# Design review of an antibody Fv against an Erysipelothrix aquatica tetratricopeptide repeat protein

The target is a tetratricopeptide repeat protein from Erysipelothrix aquatica, and the sequence used here may be a single domain of it. The site is a mostly helical surface with adjoining loops, where hydrophobic side chains lie among polar and charged ones.

Target sequence: MNHFETEISQTRQLLESRAYNQAHHFVSQLIVQNPYAAIPQNLLAVVLDAMGDSELALIHFRIAWILEPQSRVVNYNLSLLDSHFRTKKYALTPADCAVEHTLSSVRLEKHGNVSIIVPIHRSPSLFNR

Starting Fv: VH: QVQLVQSGGGVVQPRRSLRLSCAASGFTFSKHFMHWVRQAPGKGLEWVAVILPNSNYKYYADSVKGRFTVSRDNSKNTLYLQMNSLRAEDTSVYYCARGSIKVEYGGLLSLYMDTWGQGTLVTVSS VL: QPVLTQPPSASGSPGQRVTISCSGSSSNIEYGFVNWYQQLPGTAPKLLIYSNNKRPSGVPDRFSGSKSGTSASLAISGLQSEDEAVYYCAAADFTGPLRWVFGGGTKLTVL

A model of the two together, with the target as the first chain:
């Protein structure tokens, strides 16, 4: 199983240096070589969003999700796209999926002796009461 | 030769169940999306379900969600459609189809159904 | 639900050119790829065009496809009596759970 560790590191370096056209080309070739793999599609989505093409980025995040629906990285990134009020620092690896960002999207409610996890809705005006 | 051979159709009463089979040969079955598409008598094609190549991930048309289950047995190169709670409007010829991918410019995936089975008639009548 | 729209029928004489249109949306045609399927009477569908304009092996070059924006077109030149069939456009839709959509089909009559 290819985990793409070298390719992810290269993509991160290109993004950090703002070499977006180079990153796009690199990841496009990775997709050609690995058409059934979700990670290259996720990488391309991140590159496209950095280039300002958020609509096309969403398409590639969804392609990645179709290829691997239980990917923690891809599901994390899709949750950021649906949140207009969240920081859009997309994940390239599972380590990029910050636990605090995940926990800030949920809270615990007690119902008698049972606790349930409740997603935090995007409705911050509840605290402005 | 890429070939899909279907079986399992027939006449069934409403609210009953039926299971369709699609036996594949001539390609690496486990590496392909597999689809079910149906066609009511005198009507057009309606996509029903897809199952991903390397997992049990599945997607369904809204019209069958919760009633139909697509599955695959990669060791037998066979695709299945379990149809529960059948209704008269489920009467159709059911086709299995092999899904293929081509990577196009910009990393987009072209998804298409390149080989189709012969079709299996399912009639749901009261 | 995304809907692909085709004319219900088309006709042409042998040797002529006919076109069949397919209208969709950004989520299926514009950002996706259009496929065309031919269904001869009493048979299973057959892939005719994939990736908007590509022909699989064995499909004659008198069949061609094109796409512009949210619309696609199938053209058949040098029309022959064996082209009498129903033609379906199709596309995958990526706006949510994966779905495929078919057009309603165009019944082509060769006069």
């Amino acid at each position: 199983m290819n985990h793409f560790e070298t390719e992810i590191s290269q993509t991160r370096q290109l993004l950090e240096s703002r070499a977006y056209n180079q990153a796009h080309h690199f990841v496009s070739q990775l997709i050609v070589q690995n058409p059934y793999a979700a990670i290259p599609q996720n990488l391309l989505a991140v590159v496209l969003d950095a280039m300002g093409d958020s609509e096309l980025a969403l398409i590639h995040f969804r392609i990645a999700w179709i290829l691997e629906p239980q990917s923690r990285v891809v599901n994390y990134n899709l949750s950021l796209l649906d949140s207009h009020f969240r920081t859009k620092k997309y994940a390239l690896t599972p380590a990029d999926c910050a636990v605090e960002h995940t926990l800030s999207s949920v809270r615990l409610e007690k119902h008698g002796n049972v606790s349930i996890i409740v997603p935090i809705h995007r409705s911050p005006s509840l605290f402005n009461r | 030769q890429v070939q899909l051979v279907q079986s399992g159709g027939g006449v069934v009463q409403p609210r009953r169940s039926l299971r369709l089979s699609c036996a594949a040969s001539g390609f690496t079955f486990s590496k392909h999306f597999m689809h079910w598409v149906r066609q009511a008598p005198g009507k057009g094609l309606e996509w029903v379900a897809v199952i991903l190549p390397n997992s049990n991930y599945k997607y369904y048309a809204d019209s069958v969600k919760g009633r139909f289950t697509v599955s695959r047995d990669n060791s037998k190169n066979t695709l299945y459609l379990q149809m529960n709670s059948l209704r008269a409007e489920d009467t159709s010829v059911y086709y299995c189809a092999r899904g293929s991918i081509k990577v196009e410019y910009g990393g987009l995936l072209s998804l298409y159904m390149d080989t189709w089975g012969q079709g299996t008639l399912v009639t749901v009548s009261s | 639900q995304p809907v692909l729209t085709q004319p219900p029928s088309a006709s042409g004489s042998p040797g002529q050119r006919v076109t069949i249109s397919c209208s969709g949306s950004s989520s299926n045609i514009e950002y996706g790829f259009v496929n065309w399927y031919q269904q001869l009477p009493g048979t299973a569908p057959k892939l005719l065009i994939y990736s908007n304009n590509k022909r699989p092996s064995g499909v004659p070059d008198r069949f061609s496809g094109s796409k512009s924006g949210t619309s696609a077109s199938l053209a058949i030149s040098g029309l022959q009596s064996e082209d009498e069939a129903v033609y379906y456009c199709a596309a995958a839709d990526f706006t949510g759970p994966l779905r495929w959509v078919f057009g309603g089909g165009t019944k082509l009559t060769v006069l």

Binder residues carry HC for the heavy chain or LC for the light chain, and residues without a prefix belong to the target. Numbering runs sequentially along each chain and follows no antibody scheme. All structures and effects on binding are computed judgments of a modelled interface, and none is measured.

In the starting model, CDR-H3 covers much of the site. HC I101 rests on Y36, and HC V103 on I31, V32 and P35. HC G106 and HC G107 make backbone hydrogen bonds to H60 and Q41 respectively, while HC L108 meets H60 and HC L109 meets I63 and L67. From CDR-H2, HC L52 touches L67 and HC Y57 lies along E68, P69 and Q70. LC Y31 sits against E55 and I59 and hydrogen bonds to E55. LC F94 contacts I63 and I66, and LC L98 also reaches I66.

Each trial is built on and compared with the template, meaning the best design so far, which at first is the starting Fv.

Trial 1. For HC G107Y with LC G96N, predicted binding to the target is lower. In CDR-H3, the glycine's backbone hydrogen bond to Q41 gives way to a tyrosine ring lying against H24, L44 and L56. The pose shifts, HC V103 leaves P35, and both HC G106 and HC L108 lose their hold on H60. In CDR-L3, LC N96 only grazes W65, as the glycine does, and also brushes the target's L108. The likeliest reading is that making room for the ring costs more than its new packing returns, though the two changes are not separated. The template stays as it is.

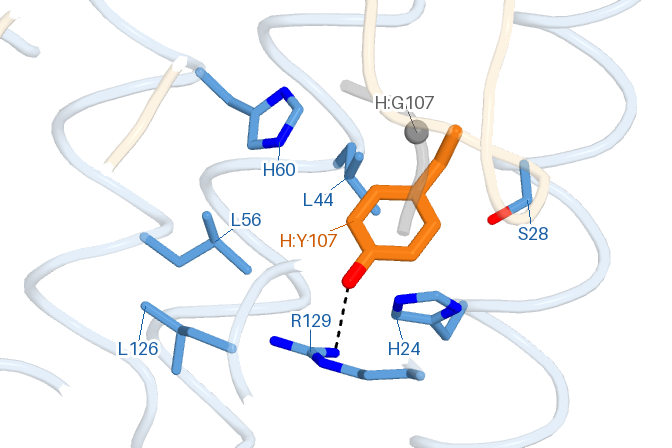
HC G107Y with the old binder laid onto the new pose, showing the old side chain in gray, the new one in orange and target residues including H24, L44, L56 and H60 in blue. Here and below, any dashes link polar atoms that lie close in one sampled model; a bond that most other predictions lack is treated as absent in the text.

Trial 2. Binding to the target is examined for the HC L109K and LC L98T variant, and the predicted result is a large loss relative to the template. In the template, HC L109 in CDR-H3 lies on I63 and L67, and LC L98 in CDR-L3 lies on I66. The variant has no reliable pose, so its contacts cannot be read. A charged lysine and a smaller, more polar threonine are both plausibly poor partners for this aliphatic helix face. Neither is kept.

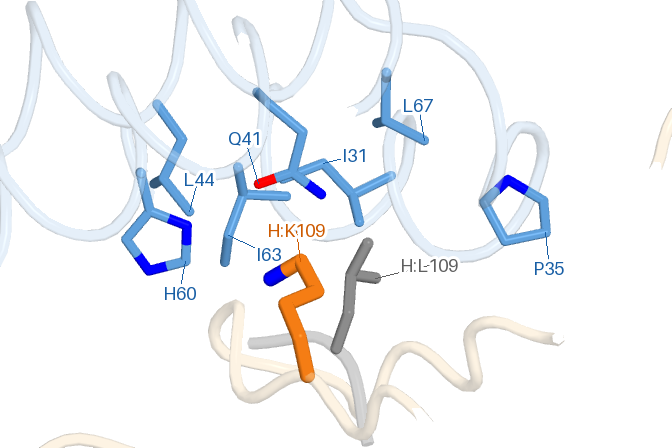
HC L109K, with target residues including H60, I63 and L67.

Trial 3. The HC G107I and LC F94L changes are predicted to hurt binding badly. They replace the CDR-H3 glycine that bonds to Q41 and the CDR-L3 ring that covers I63 and I66, and the resulting Fv cannot be placed with confidence. A beta-branched isoleucine may restrict a backbone shape that glycine allows, while leucine may cover the helix less fully than phenylalanine. Either could account for the loss, and the template is unchanged.

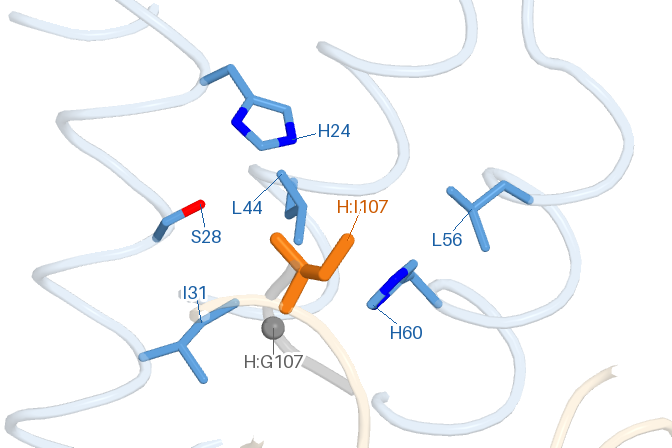
HC G107I laid onto the earlier design's pose, with target residues including I31, L44, L56 and H60.

Trial 4. For HC H32Y with LC P97L, predicted binding is much higher. The CDR-L3 proline only skims W65, whereas the leucine settles against it. HC position 32, in CDR-H1, has no stable target contact as either residue. The pose shifts, so that LC S26 gains a hydrogen bond to E55 and LC F94 gains I59 and R62, while HC Y57 gives up E68 and HC V103 gives up I31 and V32. Removing the proline may let CDR-L3 seat better along the helix, but an indirect contribution from HC Y32 cannot be excluded. Both changes enter the template.

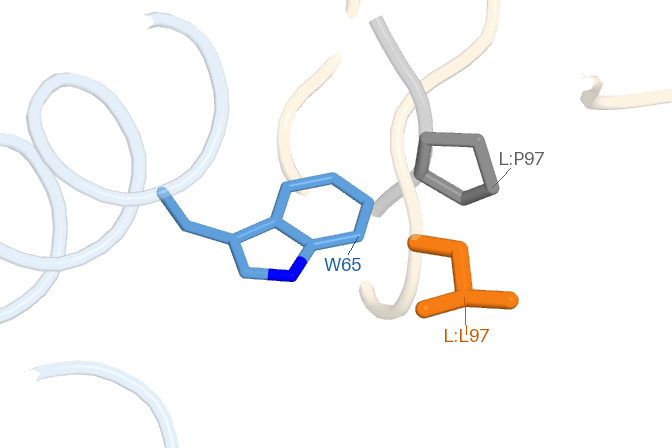
LC P97L beside target W65.

Trial 5. The HC Y57N and HC G107I variant is examined for binding, and the computed result is a large loss against the template. Before the change, HC Y57 in CDR-H2 lies over P69 and Q70 and hydrogen bonds to Q70, and HC G107 holds its backbone bond to Q41. Afterwards no dependable pose emerges. Asparagine lacks the flat face that suits a proline ring, but HC G107I also features in trial 3 and might explain the loss alone. Both changes are dropped.

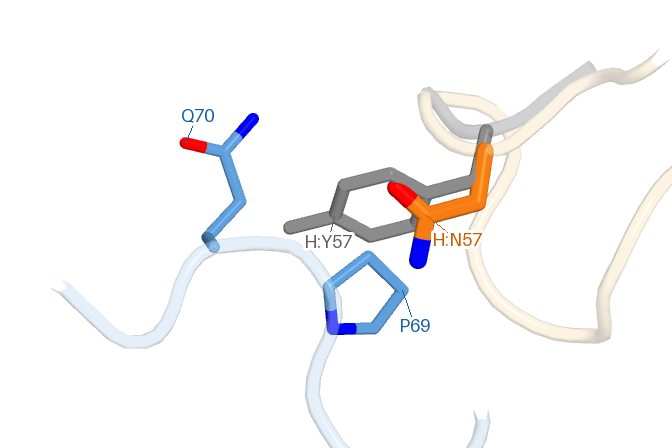
HC Y57N laid onto the earlier design's pose, with target P69 and Q70.

Trial 6. The HC L52F and HC V103I changes are predicted to help binding. In the template's pose, HC L52 in CDR-H2 makes only glancing contact with I66 and P69, whereas phenylalanine fits against both and against W65. In CDR-H3, HC I103 meets P35 and Y36 just as the valine does. The contacts point to the larger ring filling a hydrophobic space where the helix runs into a loop, although the isoleucine may share in the gain. Both changes are carried forward in the template.

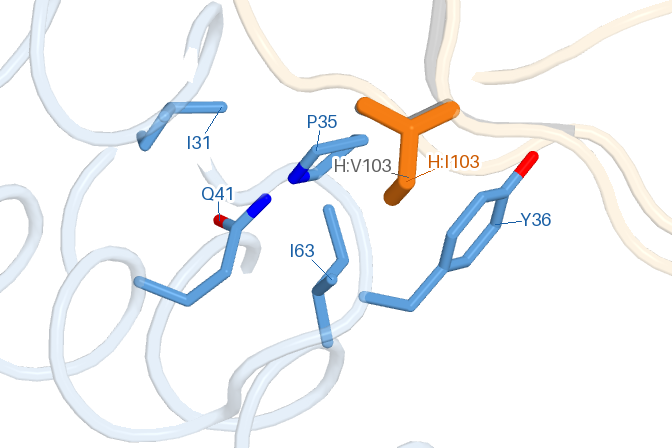
HC V103I, with target I31, P35, Y36, Q41 and I63.

Trial 7. For HC K58T with LC T95S, predicted binding is steady. HC position 58, in CDR-H2, makes no lasting contact as lysine or threonine. In CDR-L3, LC S95 just reaches R62 where the threonine has no steady partner, and LC L97 picks up R129. These additions appear too marginal to matter, and the template from trial 6 stands.

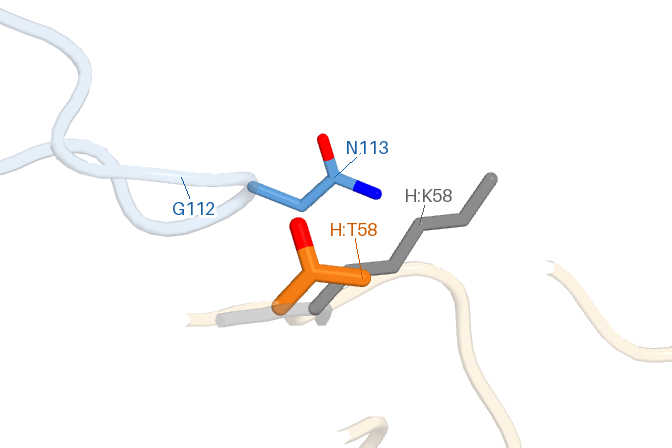
HC K58T, with target G112 and N113.

Trial 8. Binding is examined for the HC K58R and LC G96Y variant, and the predicted result is rough parity with the template. HC R58, like the lysine, does not engage the target. LC G96 in CDR-L3 makes a backbone hydrogen bond to R62 in the template, while the tyrosine has no persistent contact. That bond therefore seems dispensable, or its loss is offset in a way the contacts do not show. Neither change is adopted.

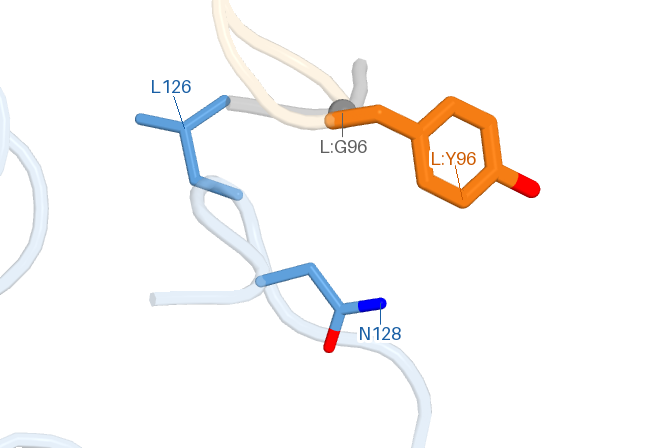
LC G96Y, with target L126 and N128.

Trial 9. The HC F52A and LC L97P changes sharply hurt predicted binding. Alanine gives up the ring's packing with W65, I66 and P69. LC L97, which in this template only brushes R62, reverts to a proline that lightly touches W65 and I66. The pose moves, HC F33 and HC L109 come off I66, and HC I103 comes off Y36. Removing the ring probably unsettles the surrounding interface, but the restored proline may also alter CDR-L3, so the loss cannot be assigned to one change. The template is retained.

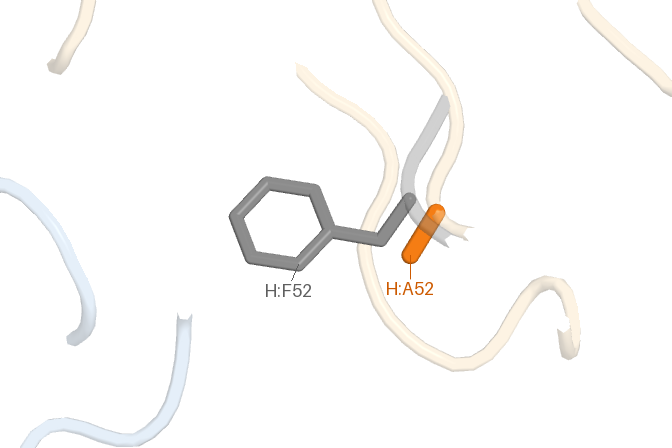
HC F52A with the old binder laid onto the new pose, and no target residue near enough to draw.

Trial 10. For HC Y59E with HC I103M, computed binding is about level. HC Y59 in CDR-H2 leans on W65, which glutamate scarcely reaches. In CDR-H3, methionine keeps the packing with P35 and Y36 and adds a backbone hydrogen bond to Y36, and HC G107 gains one to H60. The two changes may each be harmless, or a small loss and a small gain may cancel. Neither is carried forward.

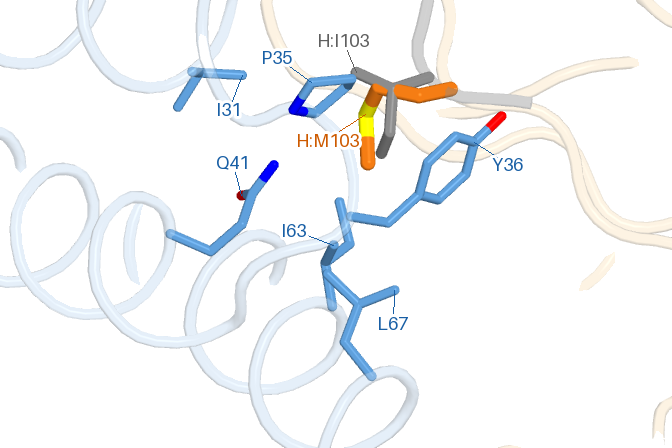
HC I103M, with target residues including I31, P35, Y36 and Q41.

Trial 11. The HC I101V and LC L98M variant is examined for binding, and the prediction is a loss relative to the template. Shortening HC I101 in CDR-H3 reduces its packing with Y36 to a light touch. LC M98 rests on I66 as the leucine does, and HC Y57 gains W65. Thinner coverage of Y36 is the more visible explanation, though the flexible methionine may carry a cost of its own. The template does not change.

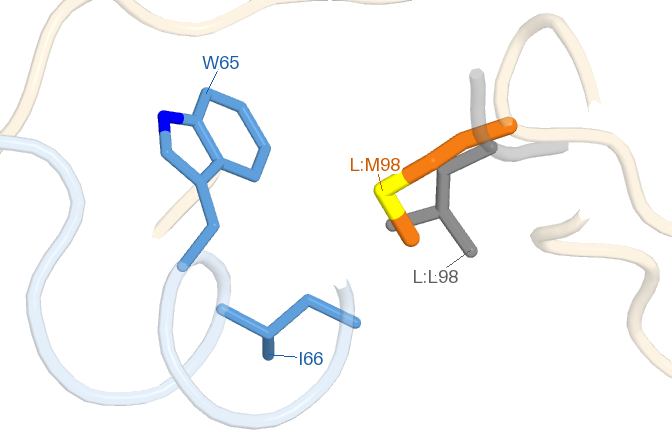
LC L98M, with target W65 and I66.

Trial 12. The HC N56H and HC K58P changes are neutral for predicted binding. Neither CDR-H2 position holds a steady target contact before or after. Elsewhere, HC Y57 gains W65 and HC L111 gains I66, without evident benefit. HC position 58 has now accepted threonine, arginine and proline, which suggests that the interface asks little of it. The template is kept.

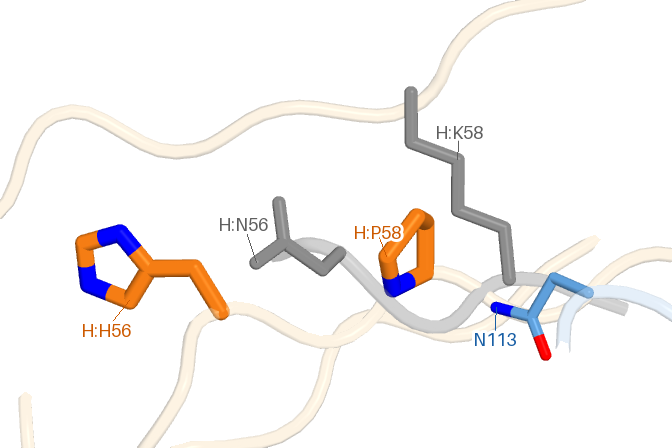
HC K58P and HC N56H, with target N113.

Trial 13. For HC F52M with HC I101F, modelled binding is lower. Methionine keeps W65 and I66 but loses the ring's contact with P69. HC F101 still lies against Y36, and HC Y57 again gains W65. A flexible chain may fill the space at HC position 52 less well than a flat ring, or phenylalanine may fit HC position 101 less well than isoleucine despite having the same partner. Both changes are set aside.

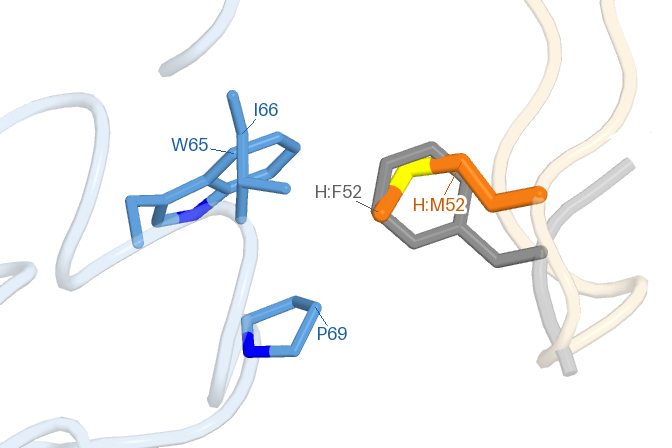
HC F52M, with target W65, I66 and P69.

Trial 14. Binding is examined for the HC Y57R and LC Y31F variant, and the computed result is a large loss relative to the template. There, HC Y57 rests on P69 and LC Y31 in CDR-L1 rests on E55 and I59. The variant's placement is too uncertain to give contacts. Arginine trades a ring for a flexible, charged chain, which probably suits P69 poorly. Phenylalanine removes a hydroxyl near E55, although the hydrogen bond seen in the starting model is not evident in this template. Neither change is kept.

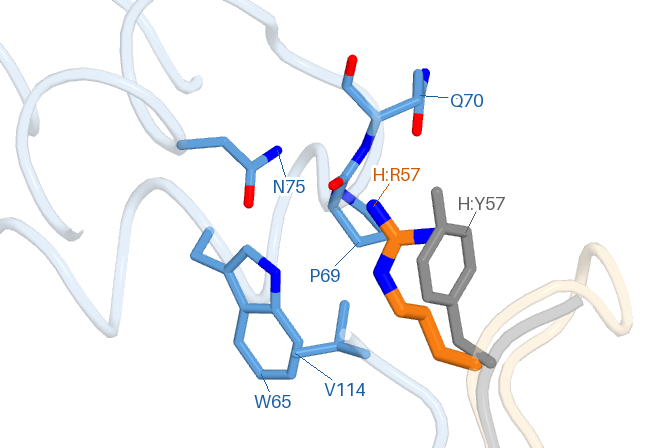
HC Y57R laid onto the earlier design's pose, with target residues including W65, P69 and Q70.

Trial 15. The HC F52Y and HC N56Q changes are predicted to be about neutral for binding. Tyrosine keeps P69 and exchanges the packing with W65 and I66 for a hydrogen bond to the I66 backbone. HC Q56 makes faint contact with Q70, where asparagine has none, and HC F33 loses I66. The new bond may compensate for the lost packing, which would fit a position that accepts either ring. The template remains in place.

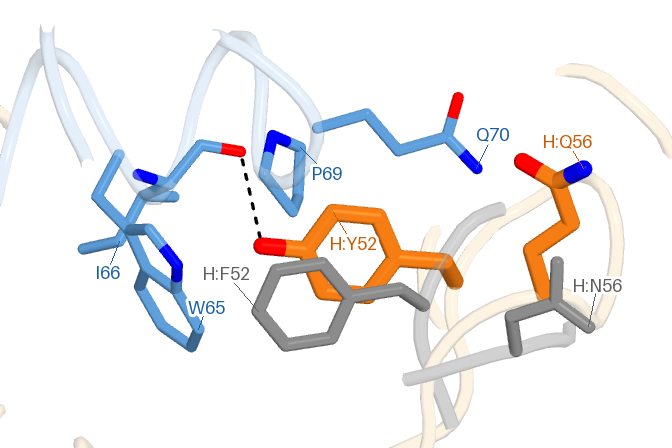
HC F52Y and HC N56Q, with target W65, I66, P69 and Q70.

The best design overall is the template from trial 6, which carries HC H32Y, HC L52F, HC V103I and LC P97L. It is predicted to bind far better than the starting Fv, and its interface is modelled with confidence.

Final Fv: VH: QVQLVQSGGGVVQPRRSLRLSCAASGFTFSKYFMHWVRQAPGKGLEWVAVIFPNSNYKYYADSVKGRFTVSRDNSKNTLYLQMNSLRAEDTSVYYCARGSIKIEYGGLLSLYMDTWGQGTLVTVSS VL: QPVLTQPPSASGSPGQRVTISCSGSSSNIEYGFVNWYQQLPGTAPKLLIYSNNKRPSGVPDRFSGSKSGTSASLAISGLQSEDEAVYYCAAADFTGLLRWVFGGGTKLTVL

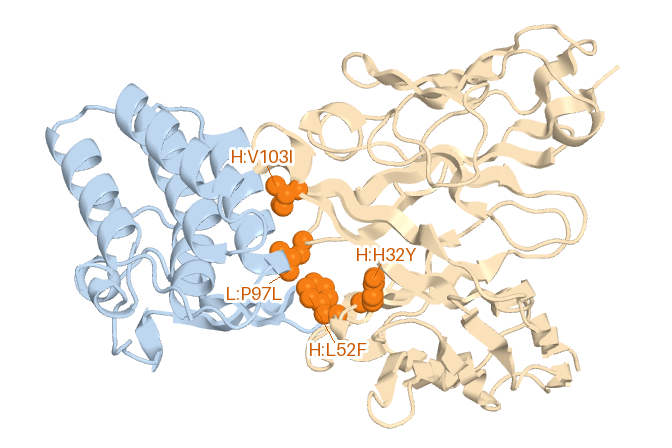
The whole final complex, with the target in pale blue, the binder in pale orange and the side chains that differ from the start as orange spheres.

The predictions favor a binder that covers the hydrophobic stretch around I63, W65, I66 and P69 using both chains. Because every trial pairs two changes, the preference at any single position is an inference. At the center, HC F33, HC F52, HC L109, LC F94 and LC L98 converge on I66. The favored designs have an aromatic ring at HC position 52, either phenylalanine or tyrosine, and keep LC F94 and the leucines HC L109 and LC L98. They also have leucine in place of proline at LC position 97, along with HC Y32, whose role the contacts do not explain.

Around that center, the predictions favor HC Y57 on P69, LC Y31 on E55 and I59, HC I101 on Y36, and isoleucine or methionine at HC position 103 on P35 and Y36. HC position 107 fares best as glycine, with its backbone bonded to Q41. HC positions 56 and 58 and LC position 95 tolerate the substitutions tried but show no gain from them. The changes to avoid, on these predictions, are bulk at HC position 107, charged or polar replacements for the central leucines, a smaller or larger side chain at HC position 101, and loss of the rings at HC positions 52 and 57.